# A nanobody against a DeoR family transcriptional regulator

The starting design is a 125-residue nanobody directed at a DeoR family transcriptional regulator from Oscillospiraceae, possibly a single domain of that protein.

Target: MGPSERRQAIWEYLCSARFDTTKHLADRFGVCERTIRSDLLALACTYPIETSFGPYGGIRVSNWYHPK

Starting nanobody: QVQLVESGGGSVQAGGSLRLSCAASGNISSFYEMGWFRQGPGKEREGVASIRIRSGTTYYTDSVKGRFTISQDNAKNTIYLQMNSLKPEDTAMYFCAGDDESNRFATDIDDIAYWGRGTQVTVSS

Here is the predicted structure of the unmutated complex.
């Protein structure tokens, strides 16, 4: 699976799950966390992805966004 | 290299208040997020509160909600943690942390780019 295909799969998964951590995404997609962070930076250029390192932190799809 | 320096720690009786400050050596508007972590004796470091610098969105761990308030003063390049109704279980070393935009997806505590040295808070009965 190439980087573009992996990034699309991550986005589709996040749309369904609404929230995840970089550790779980790395495990799910079989790549290191650094690769997941690079993928998320690229996706965030196009899609409404929110993040936080604070309490209950992780990766979220913005509440207002729901794919068709 | 941005440096974070905490201050305002000390000893206080239960029910008391303290205000922690974290001054940045650079402009905090360059950060995506800043926040406070703490580590109590024999415990893992845990997130306490954080703030998204540009939006002002805040996050709090459940044990401090309603008692602690994180805030920012961009003119002073400082974030604060107002700690009210302090309890002995709040006793810990408190650390300031921050990440810029390029590191905003490093949400694991081990990957956060900027840390202060910490300031001790001790709450006695």
């Amino acid at each position: 699976m190439g980087p573009s295909e992996r990034r699309q799969a991550i986005w589709e998964y996040l749309c369904s799950a609404r929230f995840d951590t970089t550790k779980h995404l790395a495990d799910r997609f079989g790549v290191c966390e650094r690769t997941i962070r690079s993928d998320l930076l690229a996706l965030a250029c196009t899609y409404p992805i929110e993040t936080s390192f604070g309490p209950y932190g992780g990766i979220r799809v913005s509440n207002w966004y729901h794919p068709k | 290299q941005v440096q974070l320096v905490e201050s305002g720690g000390g000893s206080v009786q239960a029910g008391g208040s303290l205000r922690l400050s974290c001054a940045a050596s650079g402009n905090i508007s360059s950060f995506y997020e800043m926040g406070w972590f703490r580590q109590g004796p024999g415990k893992e470091r845990e997130g306490v509160a954080s703030i998204r610098i540009r939006s002002g969105t805040t996050y709090y761990t459940d044990s401090v909600k309603g008692r602690f308030t994180i805030s920012q003063d961009n003119a002073k390049n400082t974030i604060y943690l107002q700690m009210n109704s302090l309890k002995p279980e709040d006793t810990a070393m408190y650390f300031c942390a921050g990440d810029d935009e390029s590191n905003r997806f490093a949400t694991d505590i081990d990957d956060i780019a900027y840390w202060g040295r910490g300031t001790q808070v001790t709450v006695s009965s």

All structures and binding effects described here come from computation rather than experiment. Residues are numbered sequentially along each chain, without an antibody numbering scheme.

The nanobody sits over a target strand carrying Thr51 and Ser52 and the following loop, from Phe53 to Gly58. Its CDR1 hydrogen-bonds to this stretch, while framework residues Phe37, Thr61 and Asp62 meet the loop. CDR3 rests Phe105 against a largely nonpolar patch around the target's Leu40 and Leu41, and forms salt bridges with the target's Lys23 and Arg37. Each design is compared with the best so far, called the reference, which is initially this nanobody.

## Y32T + D99F

In CDR1, Tyr32 packs against the target's Thr51 and hydrogen-bonds to its backbone. In CDR3, Asp99 lies against the target's Phe53. The prediction for Y32T + D99F is a large step back from the reference, with no reliable binding arrangement. Threonine may be too short to replace tyrosine, or phenylalanine too bulky for position 99.

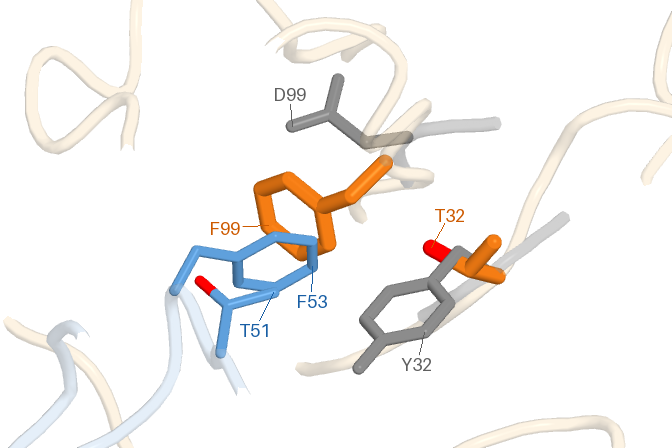
Y32T and D99F near the target's Thr51 and Phe53, with old side chains gray, new ones orange and target residues blue. Only one of the repeated predictions is pictured each time, with dashes for its possible hydrogen bonds; a bond that most other predictions lack is treated as absent in the text.

## D108Q + D111Y + I112Y

In CDR3, Asp108 and Asp111 form salt bridges with the target's Lys23 and Arg37 respectively, both close to the like charge of its Glu33. Ile112 contacts the target's Phe53. These substitutions are predicted to make the nanobody bind far worse, and its placement becomes uncertain. Losing both salt bridges while adding two large rings could be responsible.

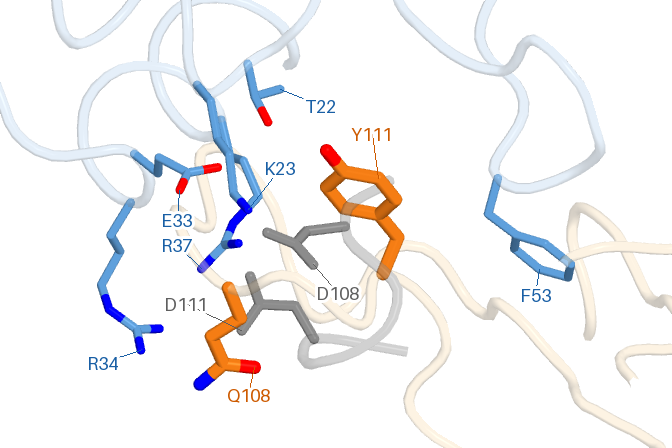
D108Q and D111Y near the target's Lys23, Glu33 and Arg37.

## E33S + R52K + Y59V

The nanobody's Glu33, in CDR1, hydrogen-bonds to the target's Ser52 and Phe53 backbone. In CDR2, Arg52 grazes the target's Glu50 and Thr51, and Tyr59 leans on its Ser52. Once the three substitutions are introduced, the modelled interaction weakens sharply and no clear complex emerges. Serine probably cannot span the distance glutamate covers, though the other changes may contribute.

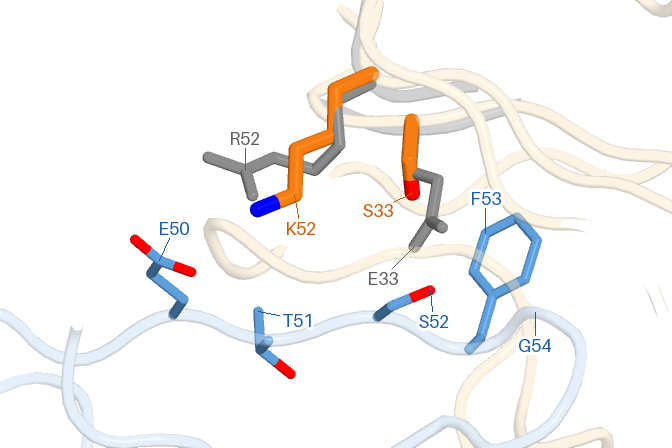
E33S and R52K beside the target's Glu50 to Gly54.

## S50A + A106T + I112H

Ser50 in CDR2 lightly contacts the target's Ser52 to Pro55. In CDR3, Ala106 brushes the target's Arg37 and Ile112 meets its Phe53. The triple mutant is expected to bind far less avidly than the reference, and has no dependable orientation. A polar histidine may suit the Phe53 ring less well than isoleucine, but its effect is not isolated.

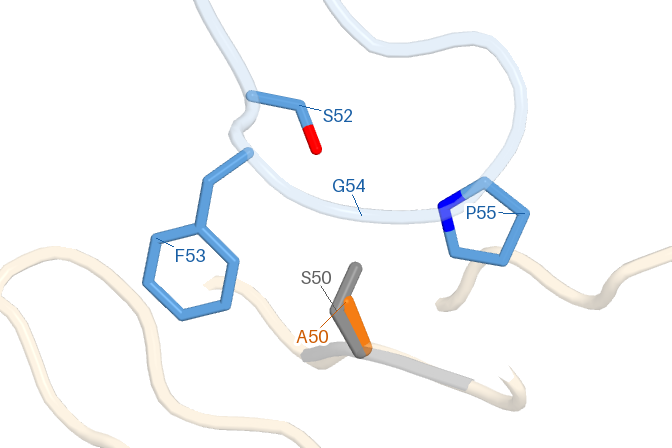
S50A beside the target's Ser52, Phe53, Gly54 and Pro55.

## D108E

The nanobody's Asp108 packs against the target's Lys23 and pairs with its charge, close to the target's Glu33. With D108E in place, the reference is predicted to be outperformed, and this design succeeds it.

Glutamate keeps the charge and adds one methylene group. In this model the Lys23 contacts disappear, the like charge remains nearby, and the nanobody's Tyr32 stops packing on the target's Thr51. These contacts do not explain the gain.

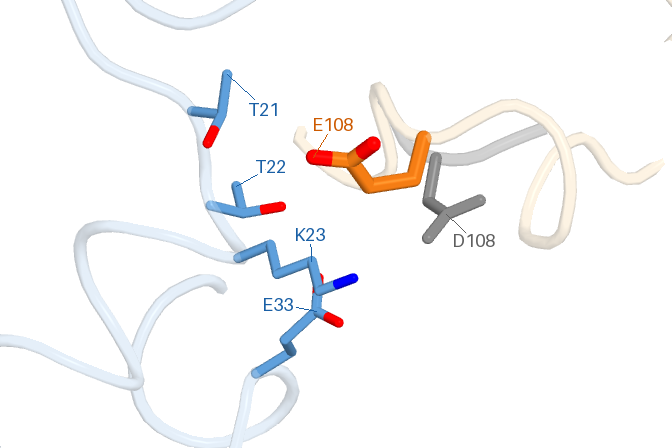
D108E near the target's Thr21, Thr22, Lys23 and Glu33.

## G35D + E108Q

Gly35 in CDR1 only skims the target's Phe53, and the nanobody's Glu108 lies near the target's Glu33. Should G35D + E108Q be adopted, the target is expected to be held far more weakly, in no well-defined position. Glutamine removes a possible repulsion, but also any attraction to the target's Lys23, while aspartate may crowd a charge against the Phe53 ring.

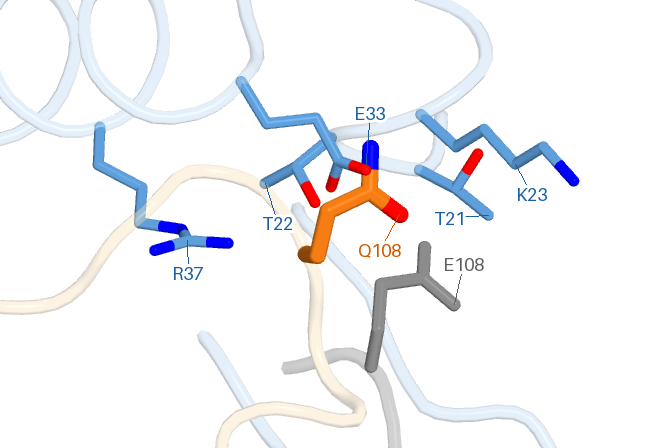
E108Q near the target's Lys23, Glu33 and Arg37.

## D99P

The nanobody's Asp99 rests against the target's Phe53. The computed result of D99P is a large regression, with no trustworthy complex. Proline restricts the backbone and removes its amide hydrogen, which may distort the base of CDR3.

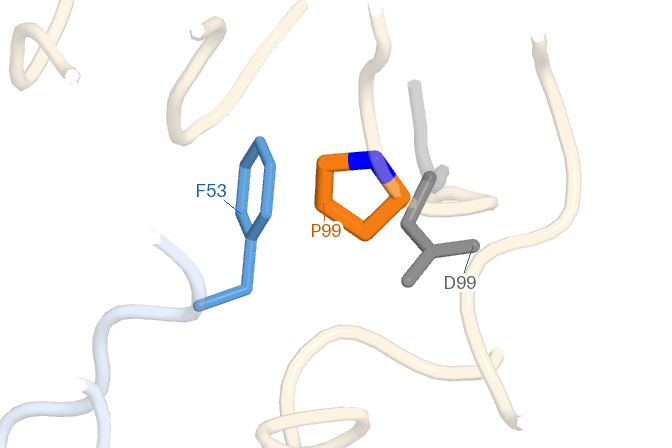
D99P beside the target's Phe53.

## T107S

Thr107 in CDR3 fits against the target's Ser52 and Gly58. T107S is predicted to make the nanobody a much poorer binder, whose placement is unresolved. Serine keeps the hydroxyl but lacks the methyl group, suggesting that threonine's branched shape fills space or steadies the loop.

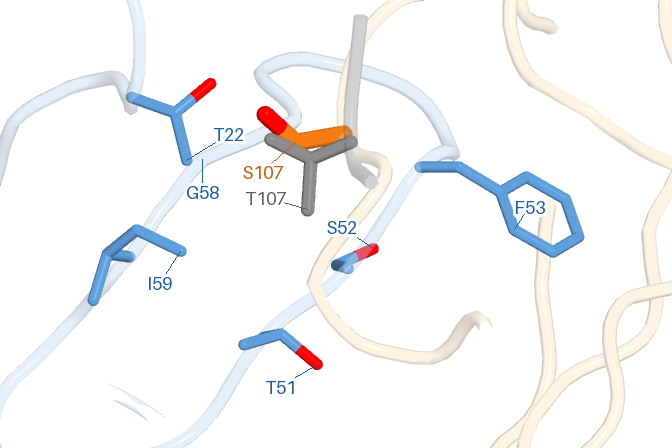
T107S near the target's Ser52 and Gly58.

## Y32P + S50H

In the reference, Tyr32 hydrogen-bonds to the target's Thr51, and Ser50 lies lightly along the target's Ser52 to Pro55. With Y32P + S50H, the computed interaction becomes much weaker and lacks a settled geometry. Proline cannot supply tyrosine's hydrogen bond, and histidine may be too large beside the target loop; either could account for the loss.

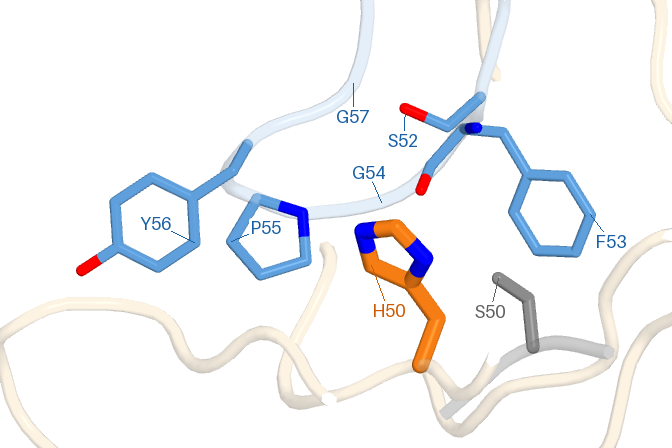
S50H beside the target's Ser52 to Gly57.

## Y59M + D99N

The nanobody's Tyr59 contacts the target's Ser52, and its Asp99 contacts the target's Phe53. The double mutant is expected to bind more avidly than the reference, and takes its place.

Met59 touches the target's Ser52 and Pro55 lightly, Asn99 keeps the Phe53 contact, and the nanobody's Glu108 gains a hydrogen bond to the target's Lys23 backbone. A neutral amide of aspartate's size may sit more comfortably against an aromatic ring, and flexible methionine may adapt to the target loop. Their contributions cannot be separated.

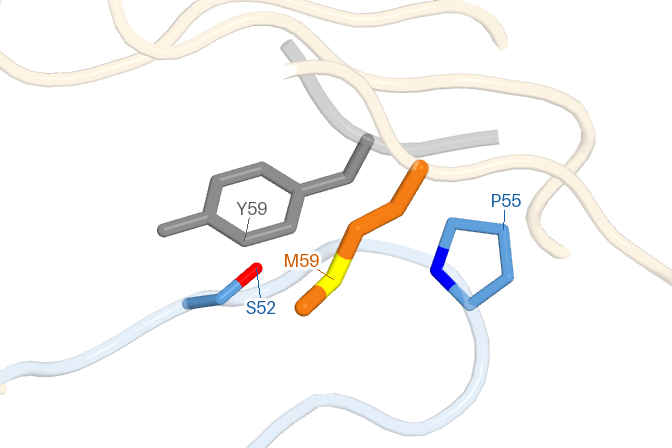
Y59M near the target's Ser52 and Pro55.

## G98M + I109E + D111N

In CDR3, Gly98 grazes the target's Phe53 and Ile109 makes no lasting target contact. Asp111 pairs with the target's Arg37, close to its Glu33. If these substitutions go ahead, the reference is predicted to be surpassed, so all three are carried forward.

Met98 still only grazes Phe53, Glu109 has no steady partner, and Asn111 trades the salt bridge for light contact with Glu33 and Arg37. Elsewhere, the nanobody's Tyr32 gains a hydrogen bond to the target's Thr51, and its Ala97 packs on Phe53. Relieved repulsion or a subtly reshaped CDR3 may help, but no single substitution can be credited.

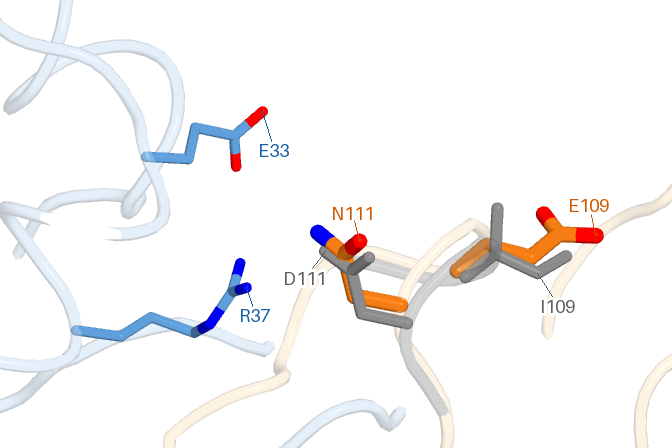
I109E and D111N, shown with the target's Glu33 and Arg37.

## S50K + R52I + E108R

The nanobody's Ser50 borders the target's Ser52 to Pro55, and its Arg52 now hydrogen-bonds to the target's Thr51 backbone. Its Glu108 hydrogen-bonds to the target's Thr22 and Lys23 backbone. With these three replaced, the predicted hold on the target is far weaker, and no convincing complex forms. Isoleucine has no side-chain hydrogen-bond donor, arginine brings positive charge toward Lys23, and lysine may crowd the target loop.

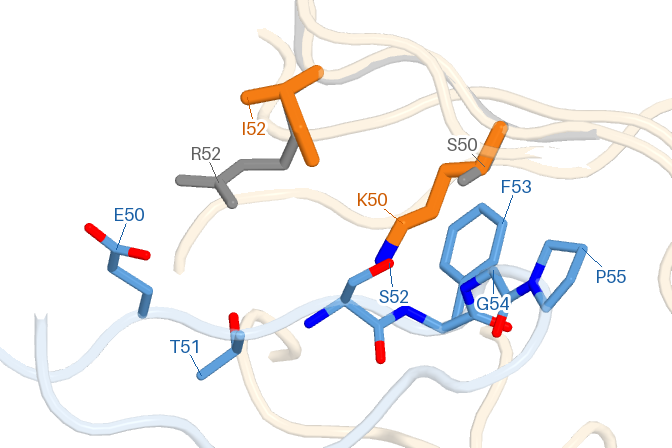
S50K and R52I beside the target's Glu50 to Pro55.

## Y32V + R104Y + E108I

The nanobody's Tyr32 and the backbone of its Arg104, in CDR3, both hydrogen-bond to the target's Thr51, while Glu108 engages the target's Thr22 and Lys23. The modelled outcome is a steep decline from the reference, with no reliable orientation. Valine and isoleucine cannot make side-chain hydrogen bonds, a plausible cause; tyrosine could in principle keep the backbone bond at position 104.

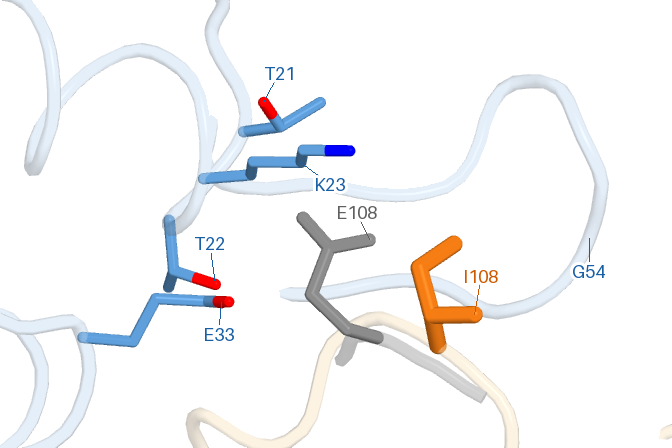
E108I near the target's Thr22, Lys23 and Glu33.

## A97N

Ala97, at the start of CDR3, packs against the target's Phe53. A97N is expected to make the nanobody bind much worse, and leaves its position in doubt. A larger, polar side chain probably fits poorly where a methyl group meets the ring.

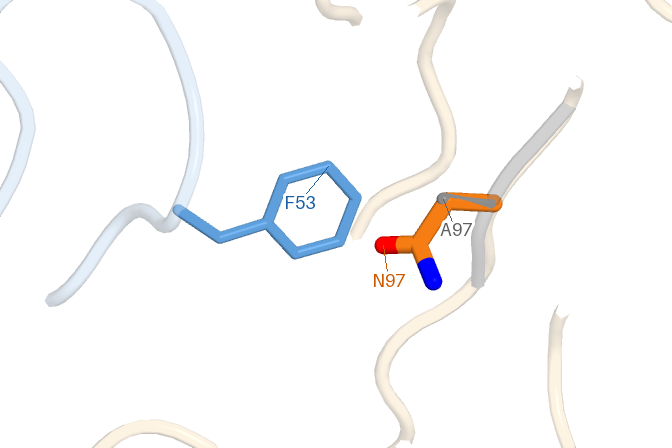
A97N beside the target's Phe53.

## Y32N + E33S + F105L

The nanobody's Tyr32 and Glu33 hydrogen-bond along the target's Thr51 to Phe53, and its Phe105 covers the target's Arg37, Leu40, Leu41, Ala44 and Thr51. Once all three are substituted, the predicted interaction weakens greatly and no dependable arrangement remains. Each replacement is smaller, so both the polar contacts and the nonpolar packing may suffer.

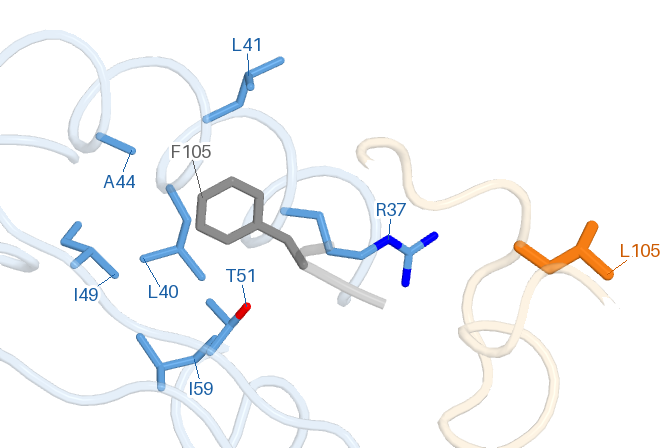
F105L among the target's Arg37, Leu40, Leu41, Ala44, Ile49, Thr51 and Ile59.

## E33A

The nanobody's Glu33 packs along the target's Ser52 and Phe53, hydrogen-bonding to the serine and to the phenylalanine backbone. The E33A mutant is predicted to bind far less avidly than the reference, with no clear placement. This single substitution suggests that glutamate's reach and carboxylate anchor the interface, consistent with both designs containing E33S.

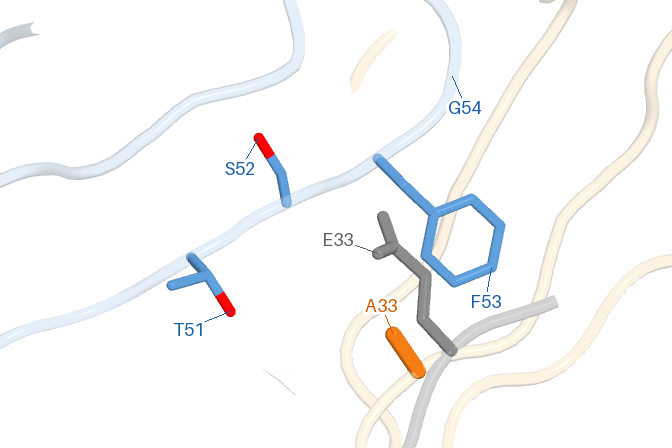
E33A beside the target's Thr51 to Gly54.

## Y32L

The nanobody's Tyr32 hydrogen-bonds to the target's Thr51, including its backbone. If Y32L goes ahead, the reference is expected to remain much the better binder. Leu32 makes no persistent target contact. Hydrophobic bulk alone seems insufficient, and the earlier threonine, proline, valine and asparagine variants likewise lack tyrosine's long reach to a hydroxyl.

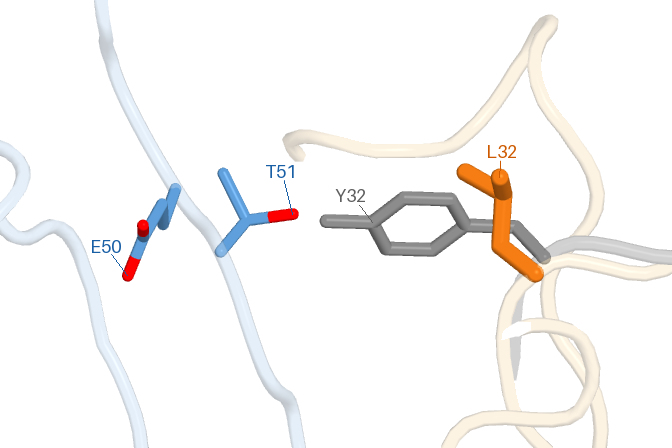
Y32L near the target's Glu50 and Thr51.

## The final design and what the target favors

The best design combines Y59M + G98M + D99N + D108E + I109E + D111N. It is predicted to bind far better than the starting nanobody, with a confidently modelled interface.

Final nanobody: QVQLVESGGGSVQAGGSLRLSCAASGNISSFYEMGWFRQGPGKEREGVASIRIRSGTTMYTDSVKGRFTISQDNAKNTIYLQMNSLKPEDTAMYFCAMNDESNRFATEEDNIAYWGRGTQVTVSS

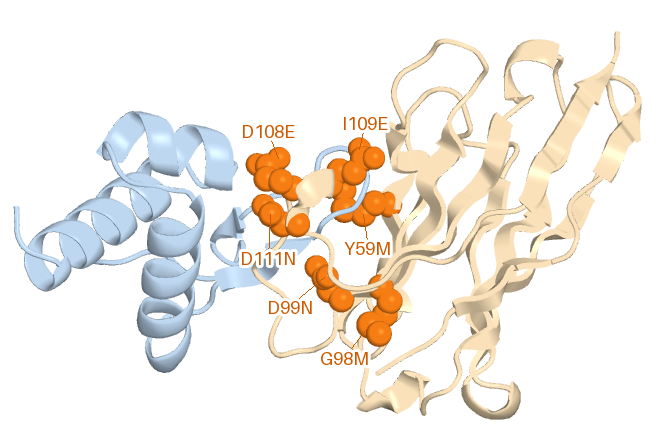
The final complex, with the target pale blue, the nanobody pale orange and side chains that differ from the start as orange spheres.

The predictions favor long hydrogen-bonding side chains along the target's Thr51 to Phe53. The nanobody's Tyr32 and Glu33 are the clearest cases, joined by Arg52 and the backbone of Arg104. Around the target's Phe53 they favor close packing from the nanobody's Phe37, Ala97, Asn99 and Ile112, with position 97 small and nonpolar. Its branched Thr107 fits against the target's Ser52 and Gly58, while Met59, Thr61 and Asp62 meet the target's Pro55 and Tyr56.

The nanobody's aromatic Phe105 covers the target's helical patch, although it is never varied alone. Near the target's Thr22 and Lys23, glutamate is favored over aspartate at position 108. Neither starting salt bridge survives, so those charge pairs appear dispensable.

The substitutions to avoid, on these predictions, are those that shorten nanobody positions 32, 33 or 107, put a larger polar group at 97, or place proline at 99. Bulky residues at 50 and the loss of the acid at 108 also look unfavorable, though the evidence comes only from combined substitutions.